# Antibody Fv variants against dihydroneopterin aldolase

The target is dihydroneopterin aldolase from Methanopyrus kandleri.

Target sequence: MKYFKRLSDRERAIFEAGITLGAIYHQFCGTPVSPGTAEEVAKCIERAALLQPCVIDARVEVDVSSEDTDNYGGYTEVSGRNLRVTIVTRCGEWEAVGKLEFIEELNYPLMWVEEIRRVEQ

Starting Fv, with VH and VL each numbered sequentially: VH: QVQLVQSGAEVKKPGASVKVSCKGSGYTFTTYGMHWVRQAPGQRLEWIGEIITKNGDTKYNQKFKGRVTLTVDISASTAYMELSSLRSEDTAVYYCARLVLIEREDIWGQGTLVTVSS VL: DVVMTQSPLSLPVTPGEPASISCRSSQSLKYTDDFPRLNWYLQKPGQSPQLLIYGASNRASGVPDRFSGSGSGTDFTLKISRVEAEDVGVYYCMQNLSFPFTFGQGTKVEIK

Co-folded model of the target and the binder:
């Protein structure tokens, strides 16, 4: 594809992992969620991620407790504090693992590439 | 509701080829790769290969290199495994499967018995 | 290829008693610190395999909590806290870190 001519397969696997994590965070944060809906919301996010180029697997968790919904509406929102994402991308023979997770010591919902490897035939 | 439905049992002679189909339903076919696994009578499961349904990229178990071809027909939501130059040792149940690396569920087809005998 | 070795190969059990199956890989299955590329499957008589455990210790959807997995590196264990009659079949471990993906020999669990 002409738009990716300047990227190796390794570079593209990394790029697609990063853009998918960023898209998930910014598209789904703010989504209403409760303990009873969290698993279905997480599966929806996984399936959206799996539509993206090079994404071959996705795992999403939205951690919501009854304490989080002890309020007027009886629900909370998907947020950087309760969202955990793992994305596996493969472009050609290259595989990357991207993660999004709230890191308590940083007080921050961090996105990073945890693994980059060549998958042998 | 999510299903993988395979083609029926086949009886073949040594030297022939077989093509097994696997139709996916209840999900978007291109969101997952398709794996093929076989099981000879009384033996362990054996991974044959994988096809990435989005782009047709394949990985093969080198044991089968040159004899197996994996393909997909996206418009029919169907994956195919073709195994050529059949031998009696290829007698097995052949499964298609939507295997997972990190996701919490997979789906297996019902299996296709391929019998190779004179 | 990564060799997967299961023990025992045959496991007769009494209903209500615990069961334990061991799986050893010829190479480390660490991929990320918390997610070894090791799955457990059950193949009930006459059925296709079904996923029980992924990432060494995570139960698949719909799997009862009497099933648990543990282990890291090269040594892994599947435990059934209280075996039920419906748990009979052949249990397989599988590594999905390196191609080709490889399975253990299987452990046949049956009621004695």
């Amino acid at each position: 594809m002409k738009y990716f001519k300047r990227l190796s397969d390794r570079e593209r696997a990394i790029f697609e992992a990063g853009i998918t994590l960023g898209a998930i965070y910014h598209q789904f944060c703010g989504t209403p969620v409760s303990p009873g809906t969290a698993e279905e919301v997480a599966k929806c996010i996984e399936r959206a991620a799996l539509l993206q180029p090079c994404v071959i697997d996705a795992r999403v968790e939205v951690d919501v407790s009854s304490e989080d919904t002890d309020n007027y509406g009886g629900y909370t929102e998907v947020s950087g504090r309760n969202l955990r994402v793992t994305i596996v991308t493969r472009c050609g023979e290259w595989e990357a693992v991207g993660k999004l997770e709230f890191i308590e010591e940083l007080n921050y919902p961090l996105m990073w590439v945890e693994e980059i490897r060549r998958v042998e035939q | 509701q999510v299903q993988l439905v395979q083609s029926g049992a086949e009886v073949k002679k040594p030297g022939a080829s077989v093509k097994v189909s696997c139709k996916g339903s209840g999900y978007t076919f291109t969101t997952y790769g398709m794996h093929w696994v076989r099981q000879a009578p009384g033996q362990r499961l054996e991974w044959i290969g994988e096809i990435i349904t989005k782009n047709g990229d394949t990985k093969y178990n080198q044991k089968f290199k040159g004899r197996v071809t994996l393909t997909v027909d996206i418009s029919a939501s169907t994956a195919y495994m073709e195994l050529s130059s059949l031998r009696s040792e290829d007698t097995a149940v052949y499964y298609c499967a939507r295997l997972v690396l990190i996701e919490r569920e997979d789906i297996w087809g019902q299996g296709t018995l391929v019998t190779v005998s004179s | 290829d990564v060799v997967m070795t299961q023990s025992p190969l045959s496991l007769p059990v009494t209903p209500g008693e615990p069961a334990s199956i061991s799986c050893r890989s010829s190479q480390s299955l660490k991929y990320t610190d918390d997610f070894p590329r090791l799955n457990w499957y059950l193949q009930k008589p006459g059925q296709s395999p079904q996923l029980l455990i992924y990432g060494a210790s995570n139960r698949a959807s719909g799997v009862p909590d009497r099933f648990s997995g543990s282990g890291s590196g090269t040594d892994f264990t599947l435990k059934i806290s209280r075996v039920e009659a419906e748990d009979v079949g052949v249990y397989y471990c599988m590594q999905n870190l390196s191609f080709p993906f490889t399975f253990g020999q299987g452990t046949k669990v049956e009621i004695k």

All structures and binding effects described here are predicted by computation, and none is measured.

## Round 1

Summary for VH Ile102Trp and Arg104Asn: a large predicted setback. In the starting design, VH Ile102 lies against target Asp57, Ala58, Arg59, Thr86 and Val88, and VH Arg104 forms a salt bridge with target Glu46. The variant cannot be placed reliably. Tryptophan may be too bulky for the site, though neither mutation is tested alone. The starting design remains the running best.

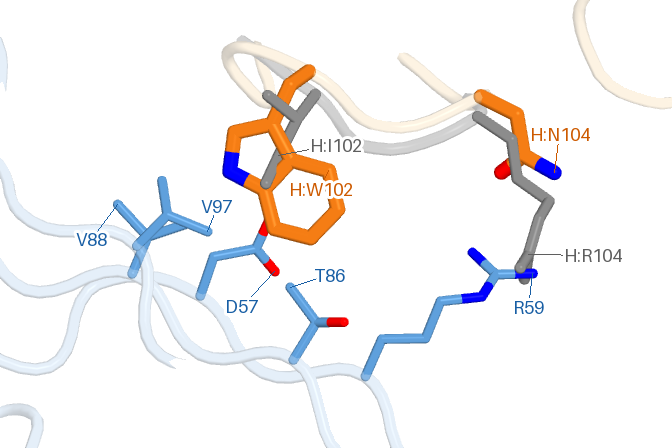
VH Ile102Trp and Arg104Asn, with the old binder overlaid on the new pose: old side chains gray, new ones orange, and target Asp57, Arg59, Thr86 and Val88 blue. Dashes in these pictures mark polar contacts in a single prediction; the text follows the consensus of the predictions, so the two can differ.

## Round 2

The variant with VH Lys54Arg, Val100Gly and Arg104Asp behaves as a severely compromised binder in the prediction. VH Lys54 normally hydrogen-bonds to the target backbone at Leu50, Gln52 and Val55. Arginine may fit there poorly, and glycine may loosen CDR-H3, but without a dependable pose the cause stays open.

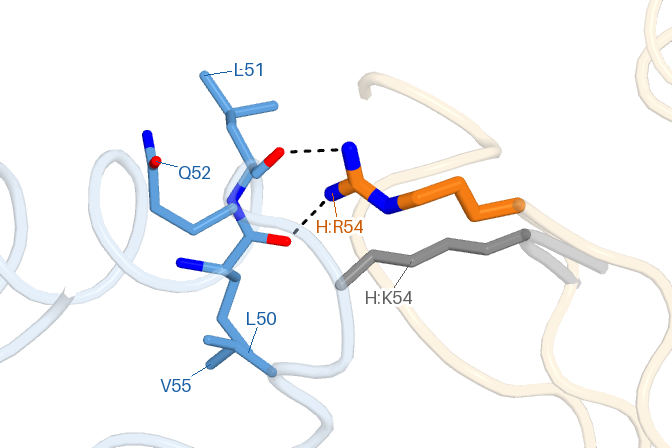
VH Lys54Arg beside target Leu50, Leu51, Gln52 and Val55.

## Round 3

In silico, VH Thr31Ser and Glu103Asn should greatly raise affinity for the target. VH Glu103 holds a negative charge close to target Glu46 and Asp57. The neutral asparagine instead hydrogen-bonds to target Glu46 and the Ala58 backbone, while VH Ser31 keeps target Leu50 but loses Leu51. Relief of repulsion is a plausible explanation, although the mutations are not separated. Both enter the running best.

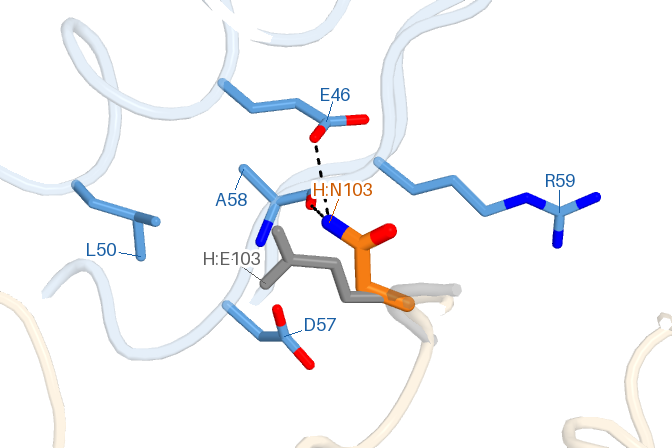
VH Glu103Asn among target Glu46, Asp57, Ala58 and Arg59.

## Round 4

VH Gly33Leu, Leu101Pro and Arg104Asp with VL Asp33Ser may render the modelled binder more potent than the running best. VH Leu33 reaches target Ile56, which VH residue 101 gives up on becoming proline. VH Asp104 pairs with target Lys43, whereas arginine pairs with Glu46. VL Ser33 removes an acid near target Glu114 and bonds to that residue through its own backbone. All four are carried forward and share the credit.

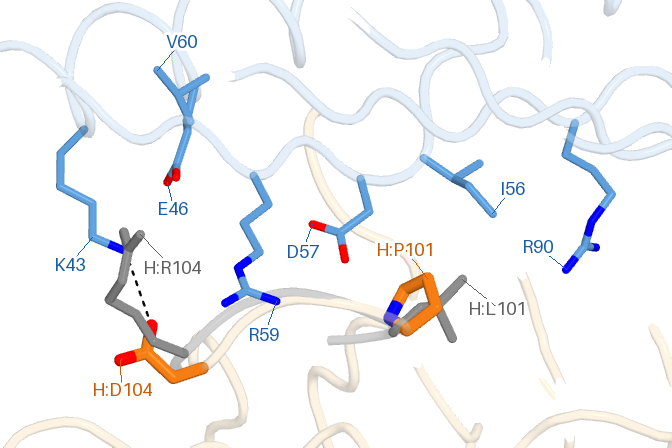
VH Leu101Pro and Arg104Asp with target Lys43, Glu46, Ile56 and Asp57.

## Round 5

VH Asn103Ser with VL Tyr31Phe, Ser33Lys and Phe99Tyr is likely a setback for predicted binding. VH Ser103 bonds to target Asp57 but misses Glu46 and Ala58. VL Phe31 lacks the hydroxyl that reaches target Glu95, and VL Lys33 loses the bond to target Glu114. A new bond from VL Tyr99 to target Arg90 apparently does not compensate.

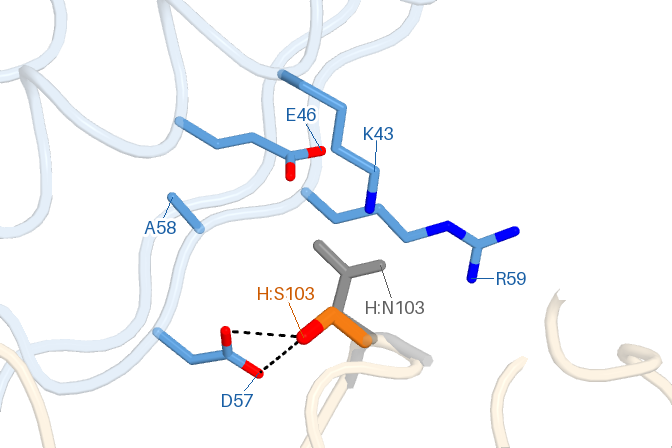
VH Asn103Ser near target Glu46, Asp57 and Ala58.

## Round 6

Summary for VH Val100Ala and Glu105Asp: a neutral change in predicted binding. VH Ala100 only grazes target Asp57, against which valine packs. The shorter VH Asp105 gives up salt bridges to target Lys43 and Arg47 and sits near Asp57. The contacts do not explain why this costs so little. Neither mutation is kept.

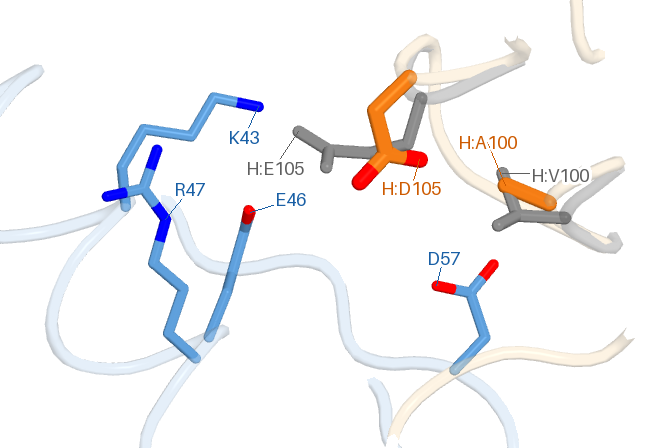
VH Glu105Asp and Val100Ala with target Lys43, Glu46, Arg47 and Asp57.

## Round 7

The variant with VH Asn103Glu and VL Ser33Asn, Leu97Tyr and Phe99His is modelled as a much weaker binder. It yields no trustworthy pose, so its contacts are unknown. Returning an acid to VH 103, beside target Glu46 and Asp57, may restore the repulsion removed in round 3, though the VL mutations could also contribute.

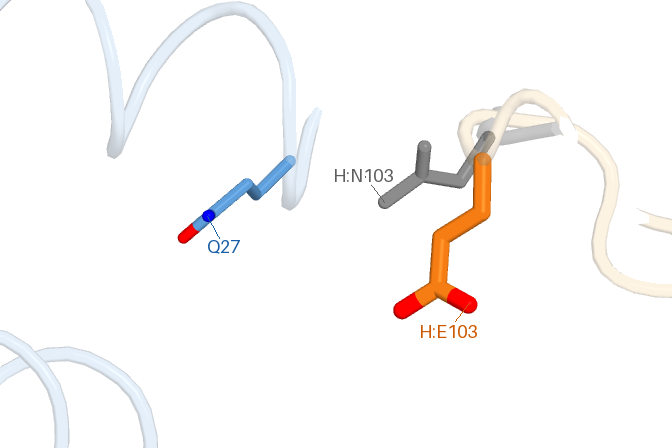
VH Asn103Glu and target Gln27, with the old binder overlaid on the new pose.

## Round 8

In silico, VH Tyr32Glu and VL Ser33Asn should sharply lower affinity. VH Tyr32 hydrogen-bonds to target Arg47 and rests on Leu50. Glutamate scarcely reaches that leucine and, despite its charge, forms no salt bridge with the arginine. VL Asn33 also loses the bond to target Glu114. Tyrosine's combination of a broad ring and a polar tip may be hard to replace here.

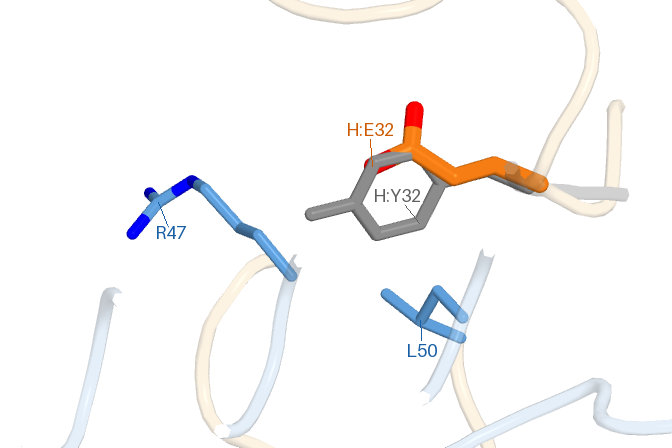
VH Tyr32Glu beside target Arg47 and Leu50.

## Round 9

VH Ser31Ile, Ile102Gly and Asn103Asp with VL Asn58Tyr may leave the binder far less potent than the running best, according to the prediction. VH Gly102 has no side chain to cover target Thr86 and Val88, and VH Asp103 loses asparagine's hydrogen bonds. VL Tyr58 lets go of target Arg59. VH Ile31 adds contact with target Arg47 and Leu51, apparently too little to offset these losses.

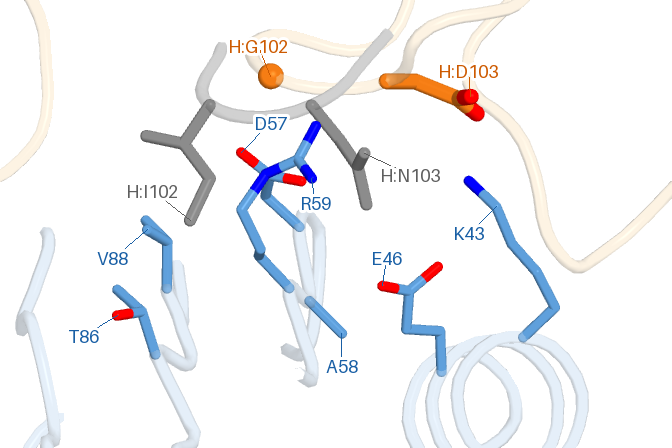
VH Ile102Gly and Asn103Asp with target Glu46, Asp57, Arg59, Thr86 and Val88.

## Round 10

VH Asn103His with VL Thr32Asn, Arg37Gln and Phe99His is likely a step back in computed affinity. Both histidines make hydrogen bonds, but VL Gln37 loses the salt bridge to target Glu95, and VL Asn32 trades packing on target Val97 for a bond to Glu114. The bridge from VH Asp104 to target Lys43 also disappears, perhaps because the larger neighbour shifts CDR-H3.

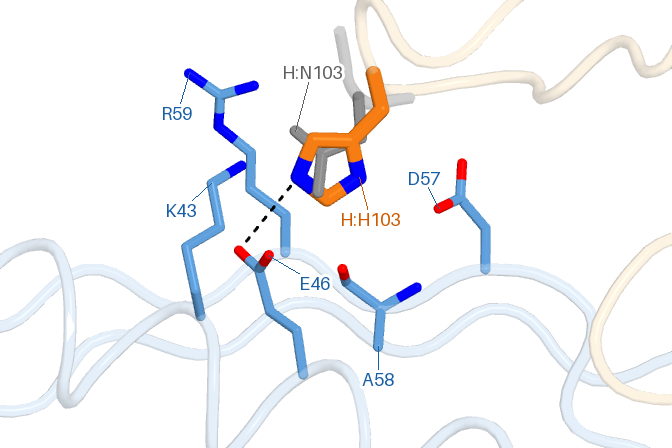
VH Asn103His among target Lys43, Glu46, Asp57 and Arg59.

## Round 11

Summary for VH Val100Tyr and VL Tyr31Ile: a major setback in the model. VL Ile31 touches target Glu115 and Arg117 but loses tyrosine's bond to Glu95 and its packing on Val97. VH Tyr100 still meets target Asp57, while the backbone of VH Asn103 stops bonding to it. Either the missing VL ring or the extra bulk in CDR-H3 could be responsible.

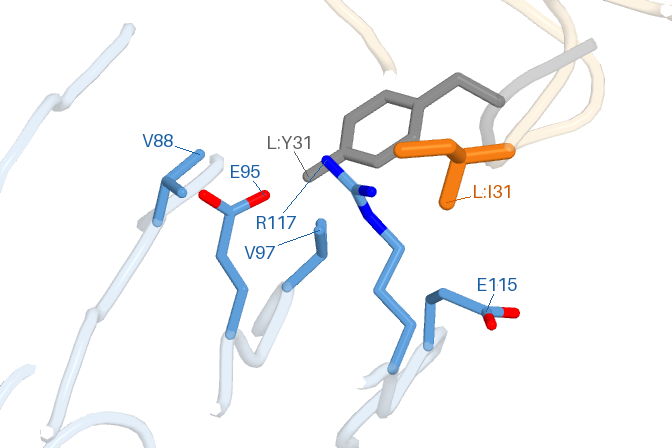
VL Tyr31Ile with target Glu95, Val97, Glu115 and Arg117.

## Round 12

The variant with VH Val100Pro, Asn103Ser and Glu105Asp plus VL Tyr31Phe is predicted to bind about as well as the running best. VL Phe31 loses the bond to target Glu95 but stays on Val97 and Arg117, suggesting that the ring matters more than the hydroxyl. VH Asp105 keeps the bridge to target Lys43, and VH Pro100 only brushes target Asp57. VH Ser103 again misses target Glu46 and Ala58, a loss this combination tolerates. Nothing is carried forward.

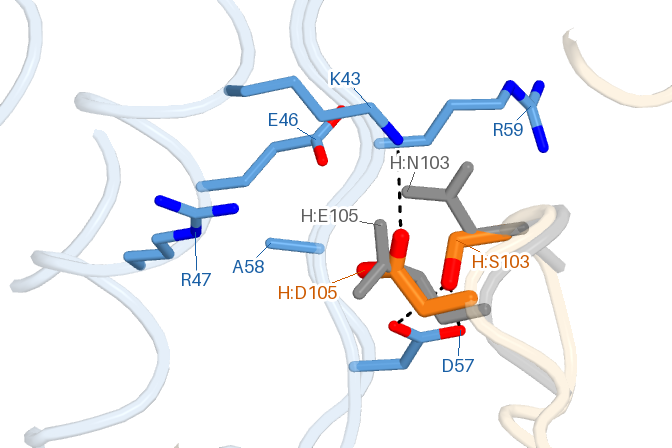
VH Asn103Ser and Glu105Asp with target Lys43, Glu46, Arg47 and Asp57.

## Round 13

In silico, VH Ile52Pro and Asn103Lys with VL Ser33Lys and Phe99His should lower affinity substantially. VH Lys103 forms salt bridges with target Glu46 and Asp57 but also approaches the positive Arg47. VL Lys33 loses the bond to target Glu114, although VL His99 gains bonds to target Val119 and Glu120. VH Pro52 replaces a marginal contact and might distort CDR-H2. New salt bridges evidently do not guarantee a better prediction.

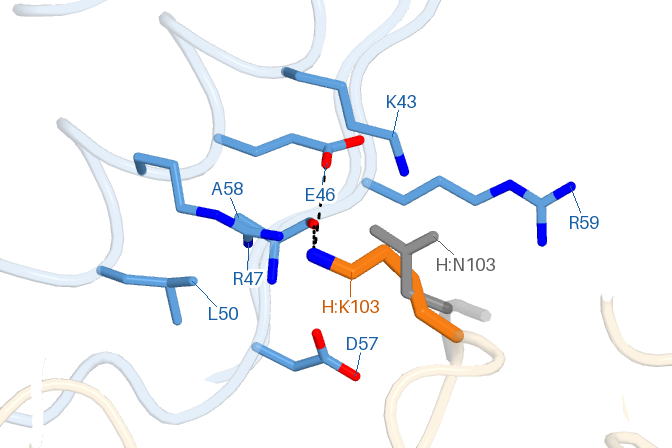
VH Asn103Lys among target Glu46, Arg47, Asp57 and Ala58.

## Round 14

VH Asn103Ser and VL Leu97His may make the modelled binder less potent than the running best. VL residue 97 bonds to target Arg117 through its backbone with either side chain. VH Ser103 once more lacks the bonds to target Glu46 and Ala58. That is the more visible loss, but round 12 suggests its cost depends on the accompanying mutations.

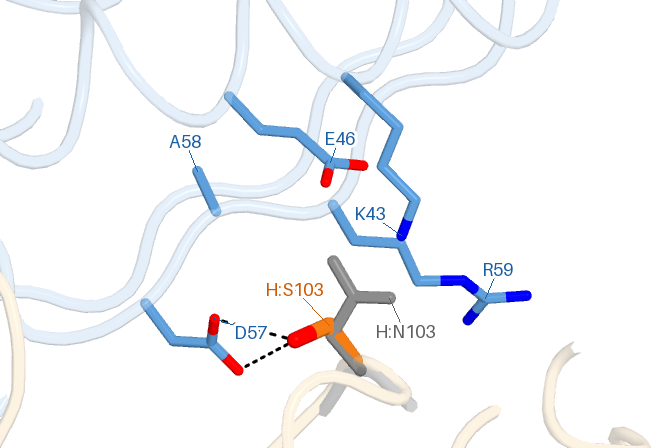
VH Asn103Ser beside target Glu46, Asp57, Ala58 and Arg59.

## Round 15

VH Ser31Asn with Glu105Asn is likely a setback, as computed. VH Asn31 rests on target Leu50 just as serine does, whereas VH Asn105 loses the salt bridges to target Lys43 and Arg47. Since aspartate loses them in round 6 without a net penalty, negative charge in this area may matter more than any particular bridge.

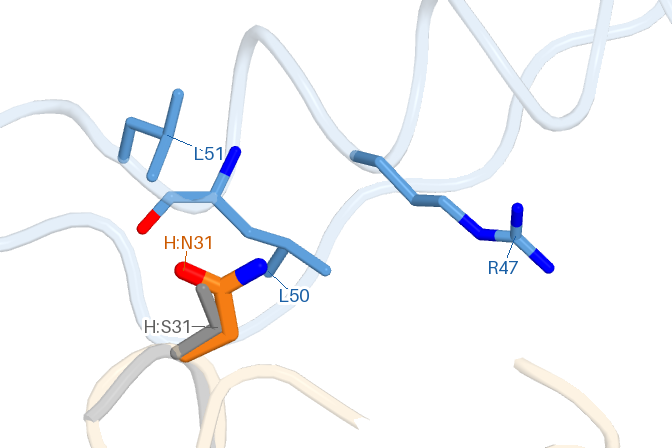
VH Ser31Asn near target Arg47, Leu50 and Leu51.

## Round 16

Summary for VH Lys59Trp with VL Tyr54Asp and Phe99Tyr: a predicted improvement. VH Trp59 gives up lysine's salt bridge to target Glu93 but spreads over Arg90, Gly92, Val119 and Gln121, and bonds to the Val119 backbone. VL Asp54, in the framework, turns a glancing contact with target Arg59 into a salt bridge. VL Tyr99 stays on target Val119 and adds a bond to Arg90. Any of these gains may contribute, and all three mutations join the running best.

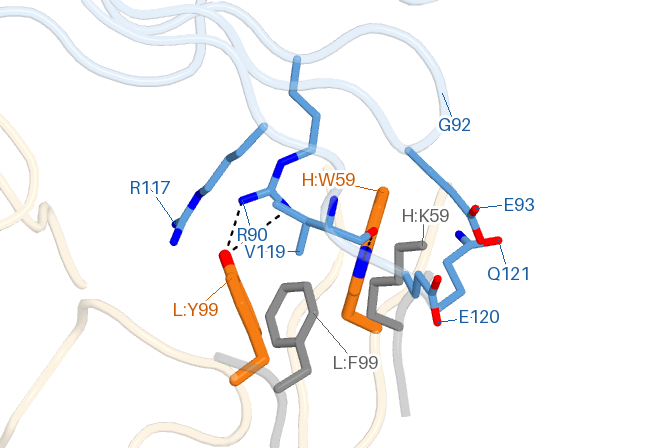
VH Lys59Trp and VL Phe99Tyr with target Arg90, Gly92, Glu93, Val119 and Gln121.

## Round 17

The variant with VH Val100Asn and Asn103His behaves as a compromised binder in the model. In the running best, VH Asn103 bonds to target Lys43, Glu46 and the Ala58 backbone, and histidine keeps only Glu46. VH Asn100 gains packing on target Asp57, but VH Ile102 slips off target Val88, as in round 10. The histidine ring may be too large for the loop to seat well.

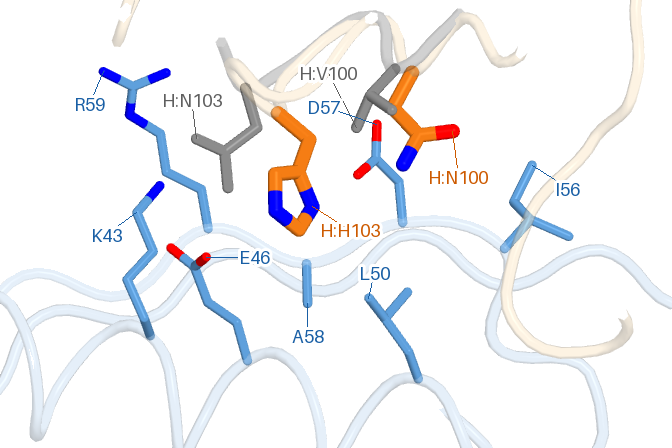
VH Asn103His and Val100Asn with target Lys43, Glu46, Asp57 and Ala58.

## Round 18

In silico, VL Ser33Asn and Phe35Glu should strongly reduce affinity. VL Asn33 keeps its backbone bond to target Glu114 but loses the one made by serine's side chain. VL Glu35 gains a salt bridge to target Arg59, which phenylalanine hardly contacts. These local changes do not explain so large a drop. More distant losses, including the bond from VH Tyr32 to target Arg47, suggest a shifted pose.

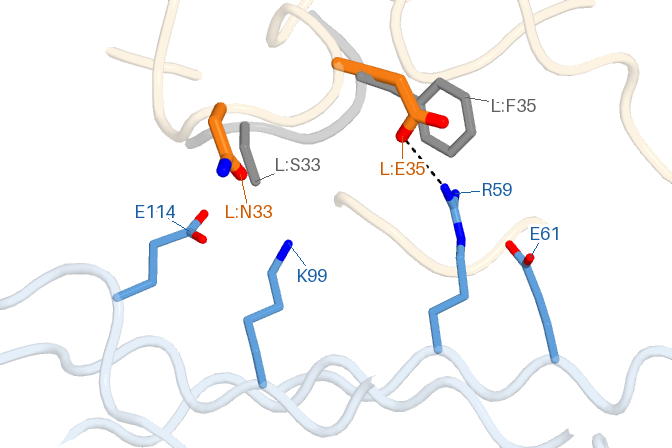
VL Ser33Asn and Phe35Glu with target Arg59, Glu61, Lys99 and Glu114.

## Round 19

VH Trp59Glu and Ile102Asn with VL Phe35Trp are predicted to render the binder far less potent than the running best. No reliable complex emerges. Both VH mutations put polar groups in place of large hydrophobic side chains, plausibly undoing the packing around target Val119 and Val88, though the VL mutation may share the blame. None is kept.

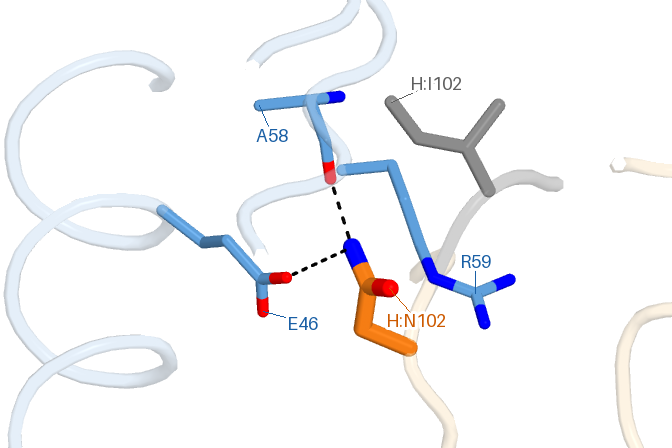
VH Ile102Asn with target Glu46, Ala58 and Arg59, the old binder overlaid on the new pose.

## The overall best design

The best design comes from round 16 and is predicted to bind far better than the start. It carries VH Thr31Ser, Gly33Leu, Lys59Trp, Leu101Pro, Glu103Asn and Arg104Asp, with VL Asp33Ser, Tyr54Asp and Phe99Tyr.

Its sequence: VH: QVQLVQSGAEVKKPGASVKVSCKGSGYTFTSYLMHWVRQAPGQRLEWIGEIITKNGDTWYNQKFKGRVTLTVDISASTAYMELSSLRSEDTAVYYCARLVPINDEDIWGQGTLVTVSS VL: DVVMTQSPLSLPVTPGEPASISCRSSQSLKYTSDFPRLNWYLQKPGQSPQLLIDGASNRASGVPDRFSGSGSGTDFTLKISRVEAEDVGVYYCMQNLSYPFTFGQGTKVEIK

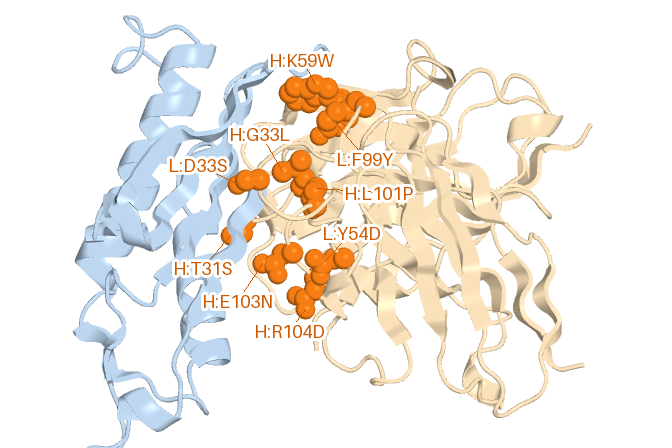
The whole final complex, with the target pale blue, the binder pale orange and side chains that differ from the start as orange spheres.

## What this target wants from a binder

The predictions favor a CDR-H3 that follows the target strand from Asp57 to Arg59. VH Ile102 supplies backbone bonds and a branched hydrophobic side chain that reaches target Thr86 and Val88. VH 103 faces mixed charges and does best as a compact, neutral asparagine. Acids at VH 104 and 105 complement target Lys43 and Arg47, as VL Asp54 does target Arg59.

Around this loop, the favored designs use aromatic rings: VH Tyr32 on target Arg47 and Leu50, VL Tyr31 on target Val97 and Arg117, and VH Trp59 with VL Tyr99 on target Arg90 and Val119. They also keep VH Leu33 on target Ile56, VH Lys54 against the target backbone, VH Glu50 paired with target Arg90, and a small serine at VL 33 beside target Glu114.

Because the mutations come in groups, preferences at single positions remain inferences. With that limit, the predictions disfavor tryptophan, glycine or asparagine at VH 102, charge or bulk at VH 103, asparagine or lysine at VL 33, and removal of the ring at VH 32 or VL 31.